Engineer: The target is the putative protein phosphohistidine phosphatase SixA from Gammaproteobacteria.

Target sequence: MDIIVIRHGIALDADKAHGLGLSDEERPLTPEGTRRTRAAAAGLRATLNELAVDDIVTSPLLRAVQTAEILAGYLDDPTIEEADVLAPPVDMAALDEYLHTHFGDRRLVLVGHEPDLATWVSWSLTRRRDRLMAFKKAGAALLEFPGPPDGGTSTLRWLLTARQLRKLG

Starting minibinder: MGYLIIIRYPLKEKVSLEEIKKLVENPNEIASYESKKKGSTLWYIFFKDKKAAEKSAKKLMKKFKKFEINLLDGKNGELILGQKMR

Folding the sequences together gives this model.
Amino acid sequence: MDIIVIRHGIALDADKAHGLGLSDEERPLTPEGTRRTRAAAAGLRATLNELAVDDIVTSPLLRAVQTAEILAGYLDDPTIEEADVLAPPVDMAALDEYLHTHFGDRRLVLVGHEPDLATWVSWSLTRRRDRLMAFKKAGAALLEFPGPPDGGTSTLRWLLTARQLRKLG
Amino acid sequence: MGYLIIIRYPLKEKVSLEEIKKLVENPNEIASYESKKKGSTLWYIFFKDKKAAEKSAKKLMKKFKKFEINLLDGKNGELILGQKMR
């Protein structure tokens, strides 16, 4: 099972959102965040070399949903599923259990937040929570699992920033 | 860069995508979000062109005088035009 992990794009700053009476879950992507996320999505499409994505699973926070919607437009419109387990704070074991419901999928995209995504990548690679890397906004990593997702069982295939993805597209 | 219009109103109010489309000029994207926790509906309208965004914001404010409507510069999030909810 292949899992592509993606951090949501650039969103309206928390201080600005607060000044407008927006809650954290209501913070949208900025226009620049949308533009850069599209460029990264085109690059991600190039890394797949015509391989399909079965589903996109996203945090229900608006900035993550918007990122997932942009990605879907570049990945031949896979189903988008909102999963509360990807909303901060993320329980790593609960996320693995949730992903078991996608058993039989070949390729899944996860859209979420830092630091939880970096923690889950470390968990997937080593069964430890000490973070090994960080995602840039709209940055992505590909993890390979020999079976259903379980801590310490994955291989990291690649890790790319949004800028690196853009150059591939 | 780009420009963002944010519209907020209570869930009891109903505004269709078609009503929004009639009042905006050359939007790049339109998204909506229902916050049941906050009891409000939000619209996010993205523009590339400043003049189109300003004209659209003024039309929306003229039509929806009771709604909260803010036009932001996407570069820095600065408020260009604002209308408070009544």

Analyst: All structures and outcomes here come from computed predictions, not measurements.

Engineer: Gain, loss or no change from E29H/G74L in the binder?

Analyst: A predicted gain, so this becomes the incumbent. On strand 2, position 29 gives up a salt bridge to target R38 and only grazes target T34 and R38. Loop residue L74 gains a backbone hydrogen bond to target K16, and binder K38 settles against target E26. Neither substitution can be credited alone.

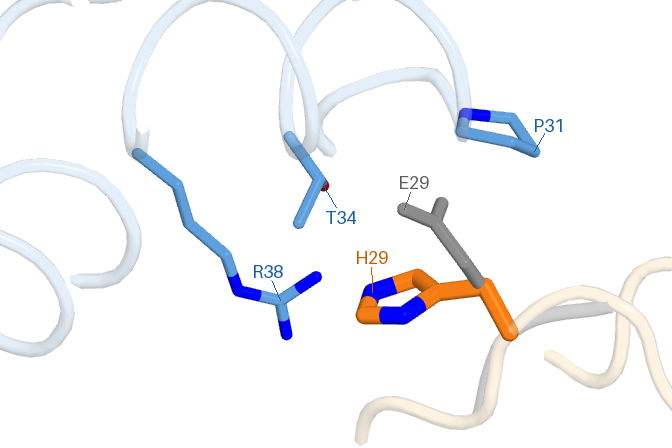
E29H near target P31, T34 and R38, with the old binder overlaid on the new pose, the old side chain gray, the new one orange and target residues blue. In every panel, a dashed line is a polar contact in that particular model; a bond that most other predictions lack is treated as absent in the text.

Engineer: Say we engineer I6W/F46M into the incumbent. Gain, loss, or no real change?

Analyst: A large predicted loss. In the incumbent, I6 rests against target L22 and F46 against target P31. The variant has no reliable pose, so crowding by tryptophan and loss of the ring at 46 are only possible explanations.

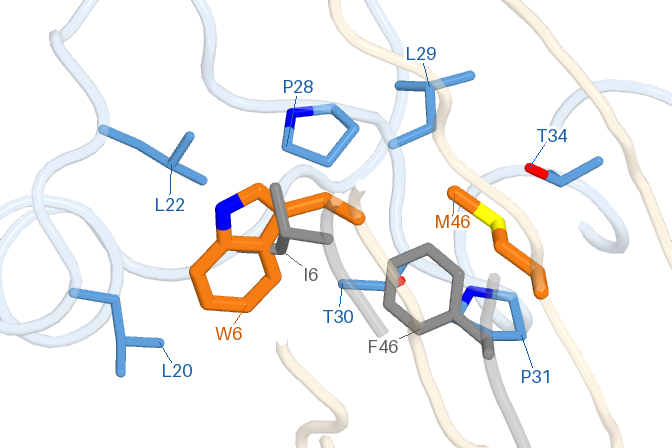
I6W/F46M with target L20, L22, P28 and P31.

Engineer: What consequence does K38N/F46L have for binding?

Analyst: Predicted binding becomes much weaker. The pair removes the lysine that forms a salt bridge with target E26 and the ring that meets target P31. The binder cannot be placed with confidence, and this trial does not separate the two effects.

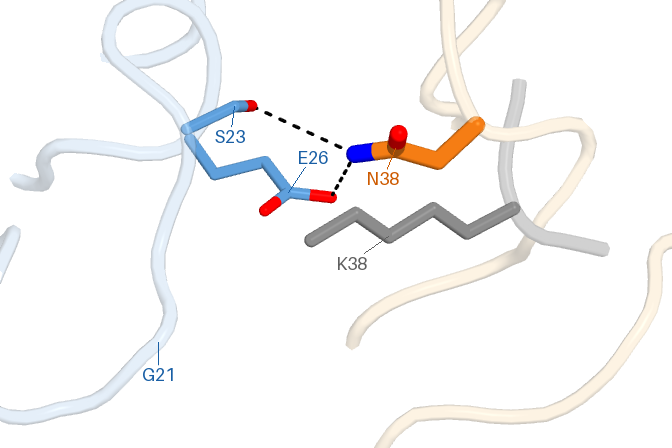
K38N with target G21, S23 and E26.

Engineer: Evaluate the effect of N28E on affinity.

Analyst: Predicted affinity increases, and N28E is carried forward. The strand 2 asparagine only brushes target P31, whereas glutamate lies against it and forms a salt bridge with target R35. Its extra reach and negative charge probably both help.

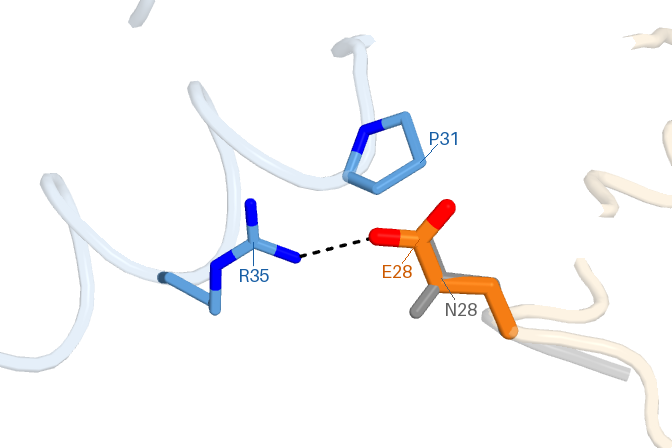
N28E with target P31 and R35.

Engineer: Gain, loss or no change from E28W/K37H?

Analyst: A large computed loss. Tryptophan keeps the contact with target P31 but forfeits the salt bridge to target R35, while histidine turns a salt bridge with target E25 into a hydrogen bond. Binder K38 trades its packing against target E26 for a hydrogen bond to the target G21 backbone. The lost charge pairs plausibly contribute.

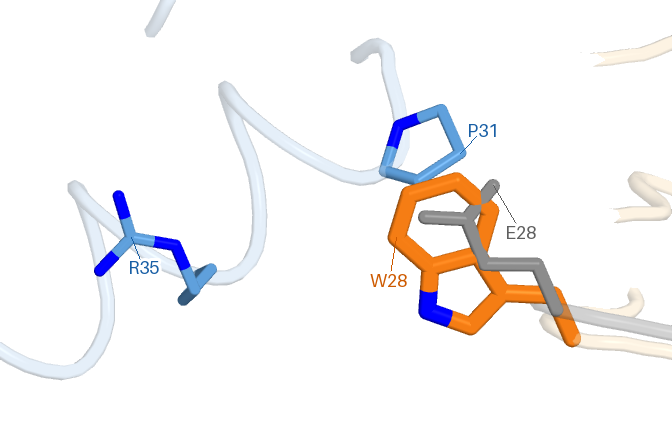
E28W with target P31 and R35.

Engineer: Say we put Y44Q into the binder. Gain, loss, or no real change?

Analyst: A large predicted loss. Binder Y44, on strand 3, nestles among target L22, P28 and L62 and hydrogen-bonds to the target E26 backbone. With glutamine, no dependable complex emerges. It can form hydrogen bonds too, but presumably cannot replace the ring against that nonpolar patch.

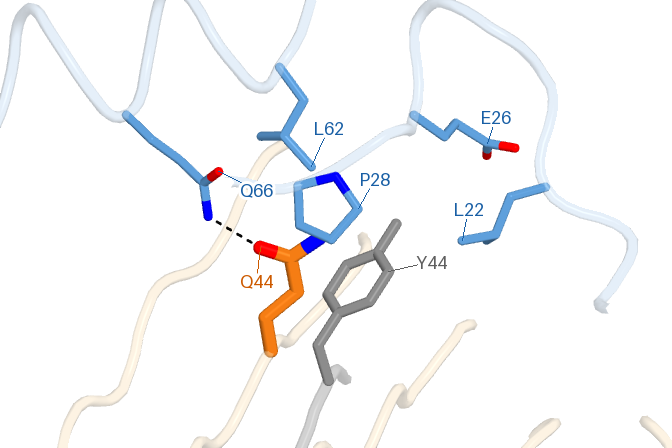
Y44Q with target L22, E26, P28 and L62.

Engineer: What does K38N alone do to binding?

Analyst: Predicted binding is essentially unchanged, so the incumbent keeps K38. Asparagine replaces the loop's salt bridge to target E26 with hydrogen bonds to target S23 and E26, apparently a fair exchange. That points to F46L as the likelier cause of the K38N/F46L loss, although the background now includes N28E.

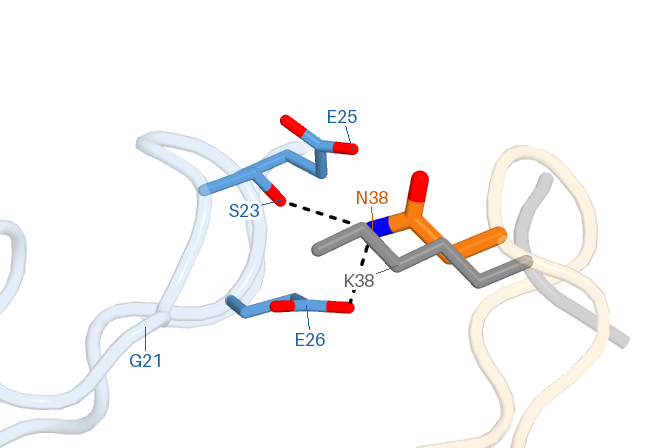
K38N with target S23, E25 and E26.

Engineer: Evaluate the effect of A52S/F64Y on affinity.

Analyst: No discernible effect is predicted, and neither is kept. Binder position 52 sits in helix 2 and position 64 in a loop, with no consistent target contact before or after.

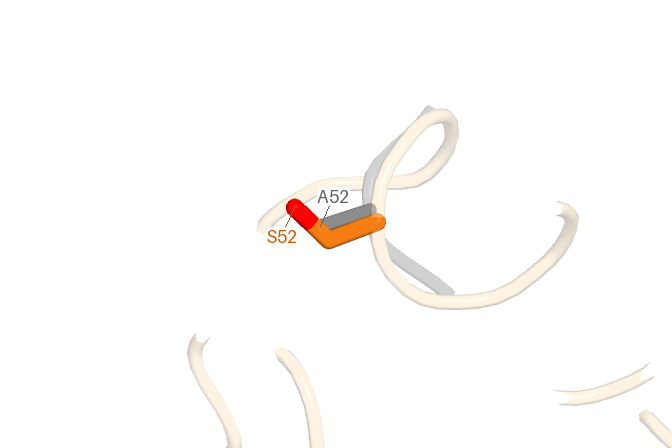
A52S, with no target residue near enough to draw.

Engineer: Gain, loss or no change from L72Y?

Analyst: A large predicted gain, giving a new incumbent. The strand 4 leucine already leans on target L20. Tyrosine preserves that contact and adds a hydrogen bond to the same residue's backbone, while binder Y33 picks up contact with target E25. A ring tipped with a hydroxyl seems well suited to a nonpolar side chain beside accessible backbone.

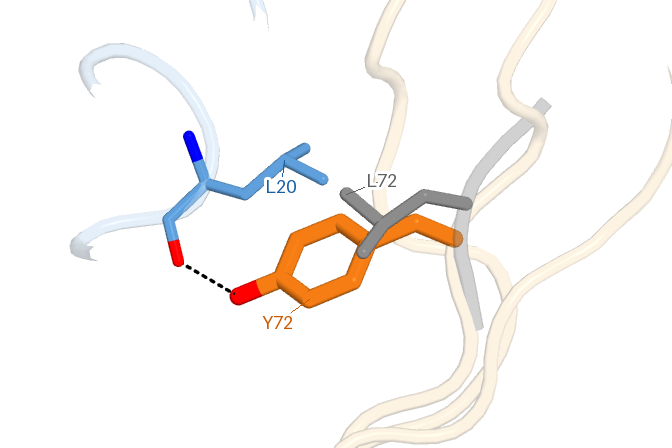
L72Y with target L20.

Engineer: Say we introduce H29M/F46W. Gain, loss, or no real change?

Analyst: A computed gain, and both are carried forward. Methionine packs against target P31 and T34, which histidine only skims. On strand 3, tryptophan extends the contact at 46 from target P31 to P28 and T30 as well. Fuller coverage of this patch may explain the gain, though either substitution could be responsible.

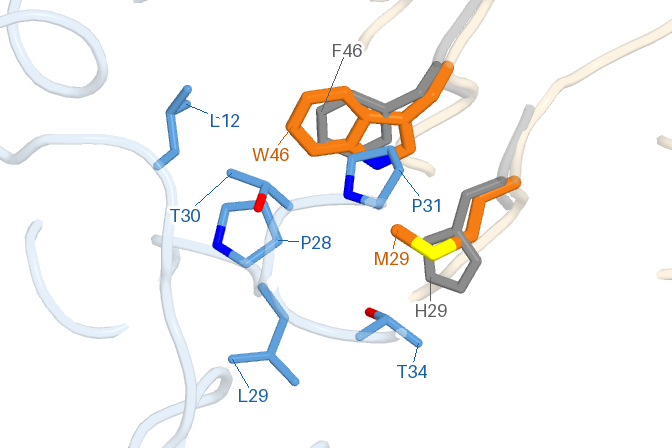
H29M/F46W with target P28, T30, P31 and T34.

Engineer: What consequence does I6F have for binding?

Analyst: Modelled binding becomes weaker. The strand 1 isoleucine touches target L20 and L22, but phenylalanine retains only L22, and binder Y72 loses its hydrogen bond to target L20. The bulkier ring may shift the fit against this stretch of the target.

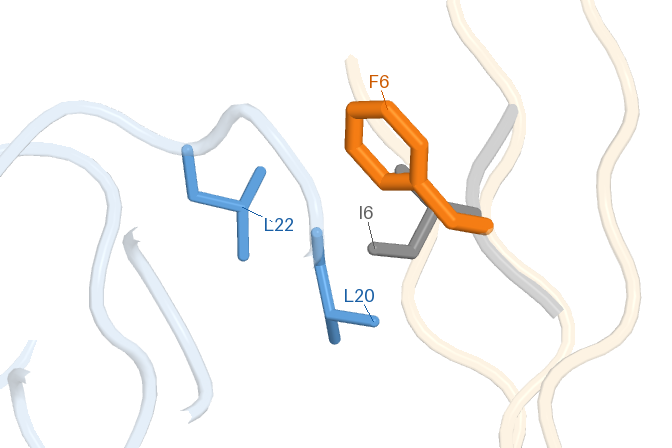
I6F with target L20 and L22.

Engineer: Evaluate the effect of K37H/Y44W on affinity.

Analyst: Predicted affinity decreases sharply. Position 37 loses only a marginal contact with target E25. Tryptophan at 44 still meets target P28 and L62, but loses target L22 and the hydrogen bond to the target E26 backbone. Binder Y33 also leaves target E26, and binder Y72 loses its hydrogen bond. The contacts suggest a poor fit at 44, though the pair leaves that unproven.

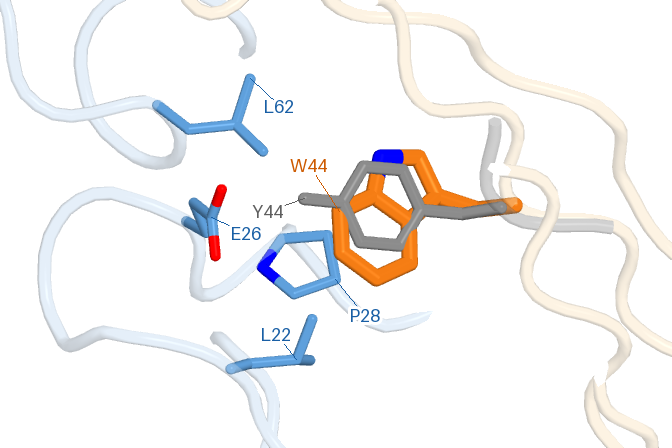
Y44W with target L22, E26, P28 and L62.

Engineer: Gain, loss or no change from S35N?

Analyst: No real change is predicted, so S35 stays. The strand 2 serine scarcely reaches target E25 and E26, and asparagine hydrogen-bonds to both. However, binder K38 loses its packing and salt bridge with target E26, so the changes may cancel.

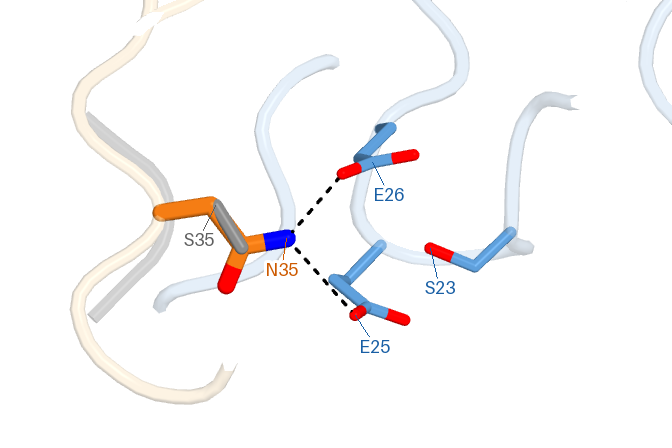
S35N with target S23, E25 and E26.

Engineer: Say we build in R8K/W46E. Gain, loss, or no real change?

Analyst: A large predicted loss. The strand 1 arginine forms a salt bridge with target E26, while the shorter lysine finds no lasting contact. Glutamate at 46 keeps target P31 but loses P28 and T30. Binder M29 also leaves target T34, and the binder Y72 hydrogen bond disappears. Reduced reach at 8 and a charge beside the target's prolines could both hurt.

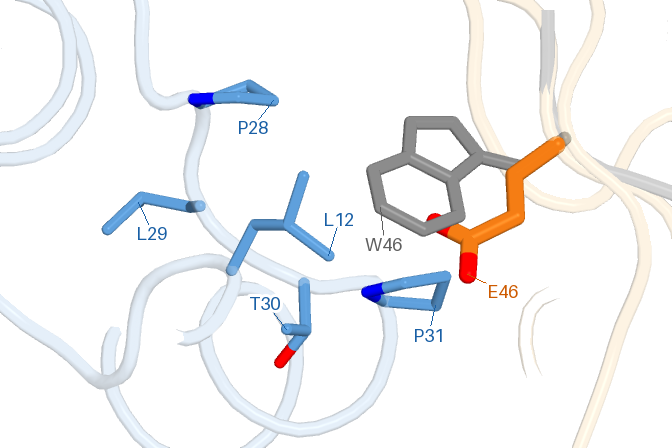
W46E with target P28, T30 and P31.

Engineer: What consequence does W46F have for binding?

Analyst: Essentially none is predicted, and the incumbent keeps W46. Phenylalanine holds target P28 and P31, while binder M29 takes up the contact with target T30. Either ring appears sufficient, which suggests that H29M supplies most of the H29M/F46W gain.

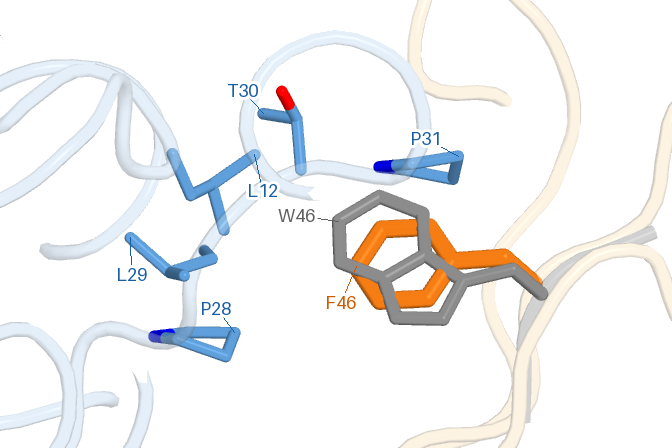
W46F with target P28, T30 and P31.

Engineer: Evaluate the effect of L4W on affinity.

Analyst: Computed affinity falls steeply. The strand 1 leucine lightly touches target L12 and L20. Tryptophan presses against both and against target P28, but binder Y72 loses its hydrogen bond to target L20. The added bulk may hold the surfaces out of alignment, so more contact need not mean a better fit.

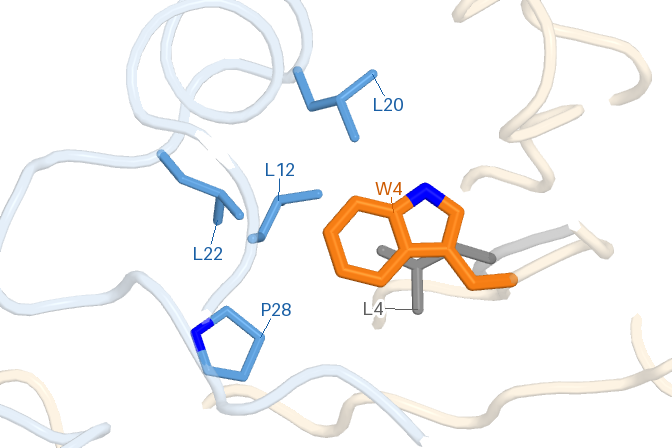
L4W with target L12, L20 and P28.

Engineer: Gain, loss or no change from K37S/W46F?

Analyst: No real change is predicted, so the incumbent stands. Serine hydrogen-bonds to target E25, which lysine only grazes, and phenylalanine again leaves target T30 to binder M29. Lysine at 37 seems dispensable here, strengthening the suspicion that Y44W drives the K37H/Y44W loss, although K37H is never tried alone.

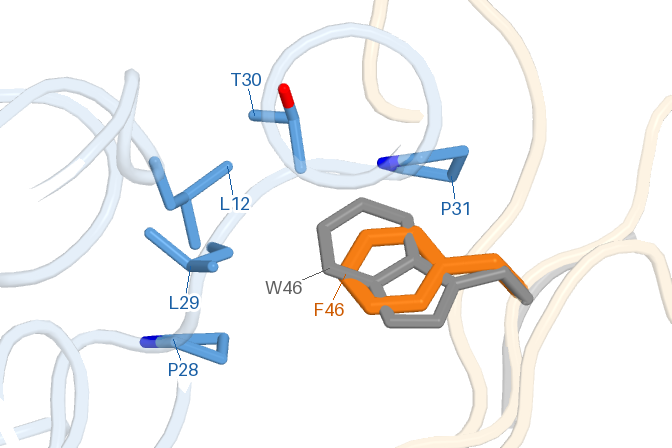
W46F beside target P28, L29, T30 and P31.

Engineer: Which design is best overall?

Analyst: The incumbent, carrying N28E/E29M/F46W/L72Y/G74L relative to the start. It is predicted to bind far better than the starting design, with a confidently modelled interface.

Final sequence: MGYLIIIRYPLKEKVSLEEIKKLVENPEMIASYESKKKGSTLWYIWFKDKKAAEKSAKKLMKKFKKFEINLYDLKNGELILGQKMR

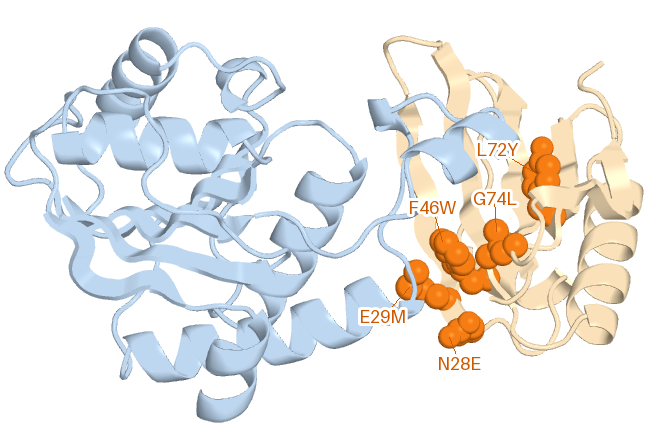
The whole final complex, with the target pale blue, the binder pale orange and side chains that differ from the start as orange spheres.

Engineer: What does this target want from a binder?

Analyst: The predictions favor tyrosines at binder positions 44 and 72, each combining nonpolar packing with a hydrogen bond to target backbone. The first covers target L22, P28 and L62, and the second engages target L20. Around target P31, they favor phenylalanine or tryptophan at binder 46, probably methionine at 29, and glutamate at 28, although its salt bridge to target R35 is absent from the final model.

Target E26 is met by binder Y33 and L42 and by the positive charges of binder R8 and K38, with asparagine an acceptable alternative at 38. Binder 35 tolerates asparagine and 37 serine, while binder L74 contacts target K16 through a backbone hydrogen bond.

The predictions also favor keeping modest aliphatic side chains at binder 4 and 6, where the larger rings tried cost binder Y72 its hydrogen bond. They disfavor replacing binder Y44 and, on the evidence of paired substitutions only, removing the ring at binder 46 or the arginine at 8.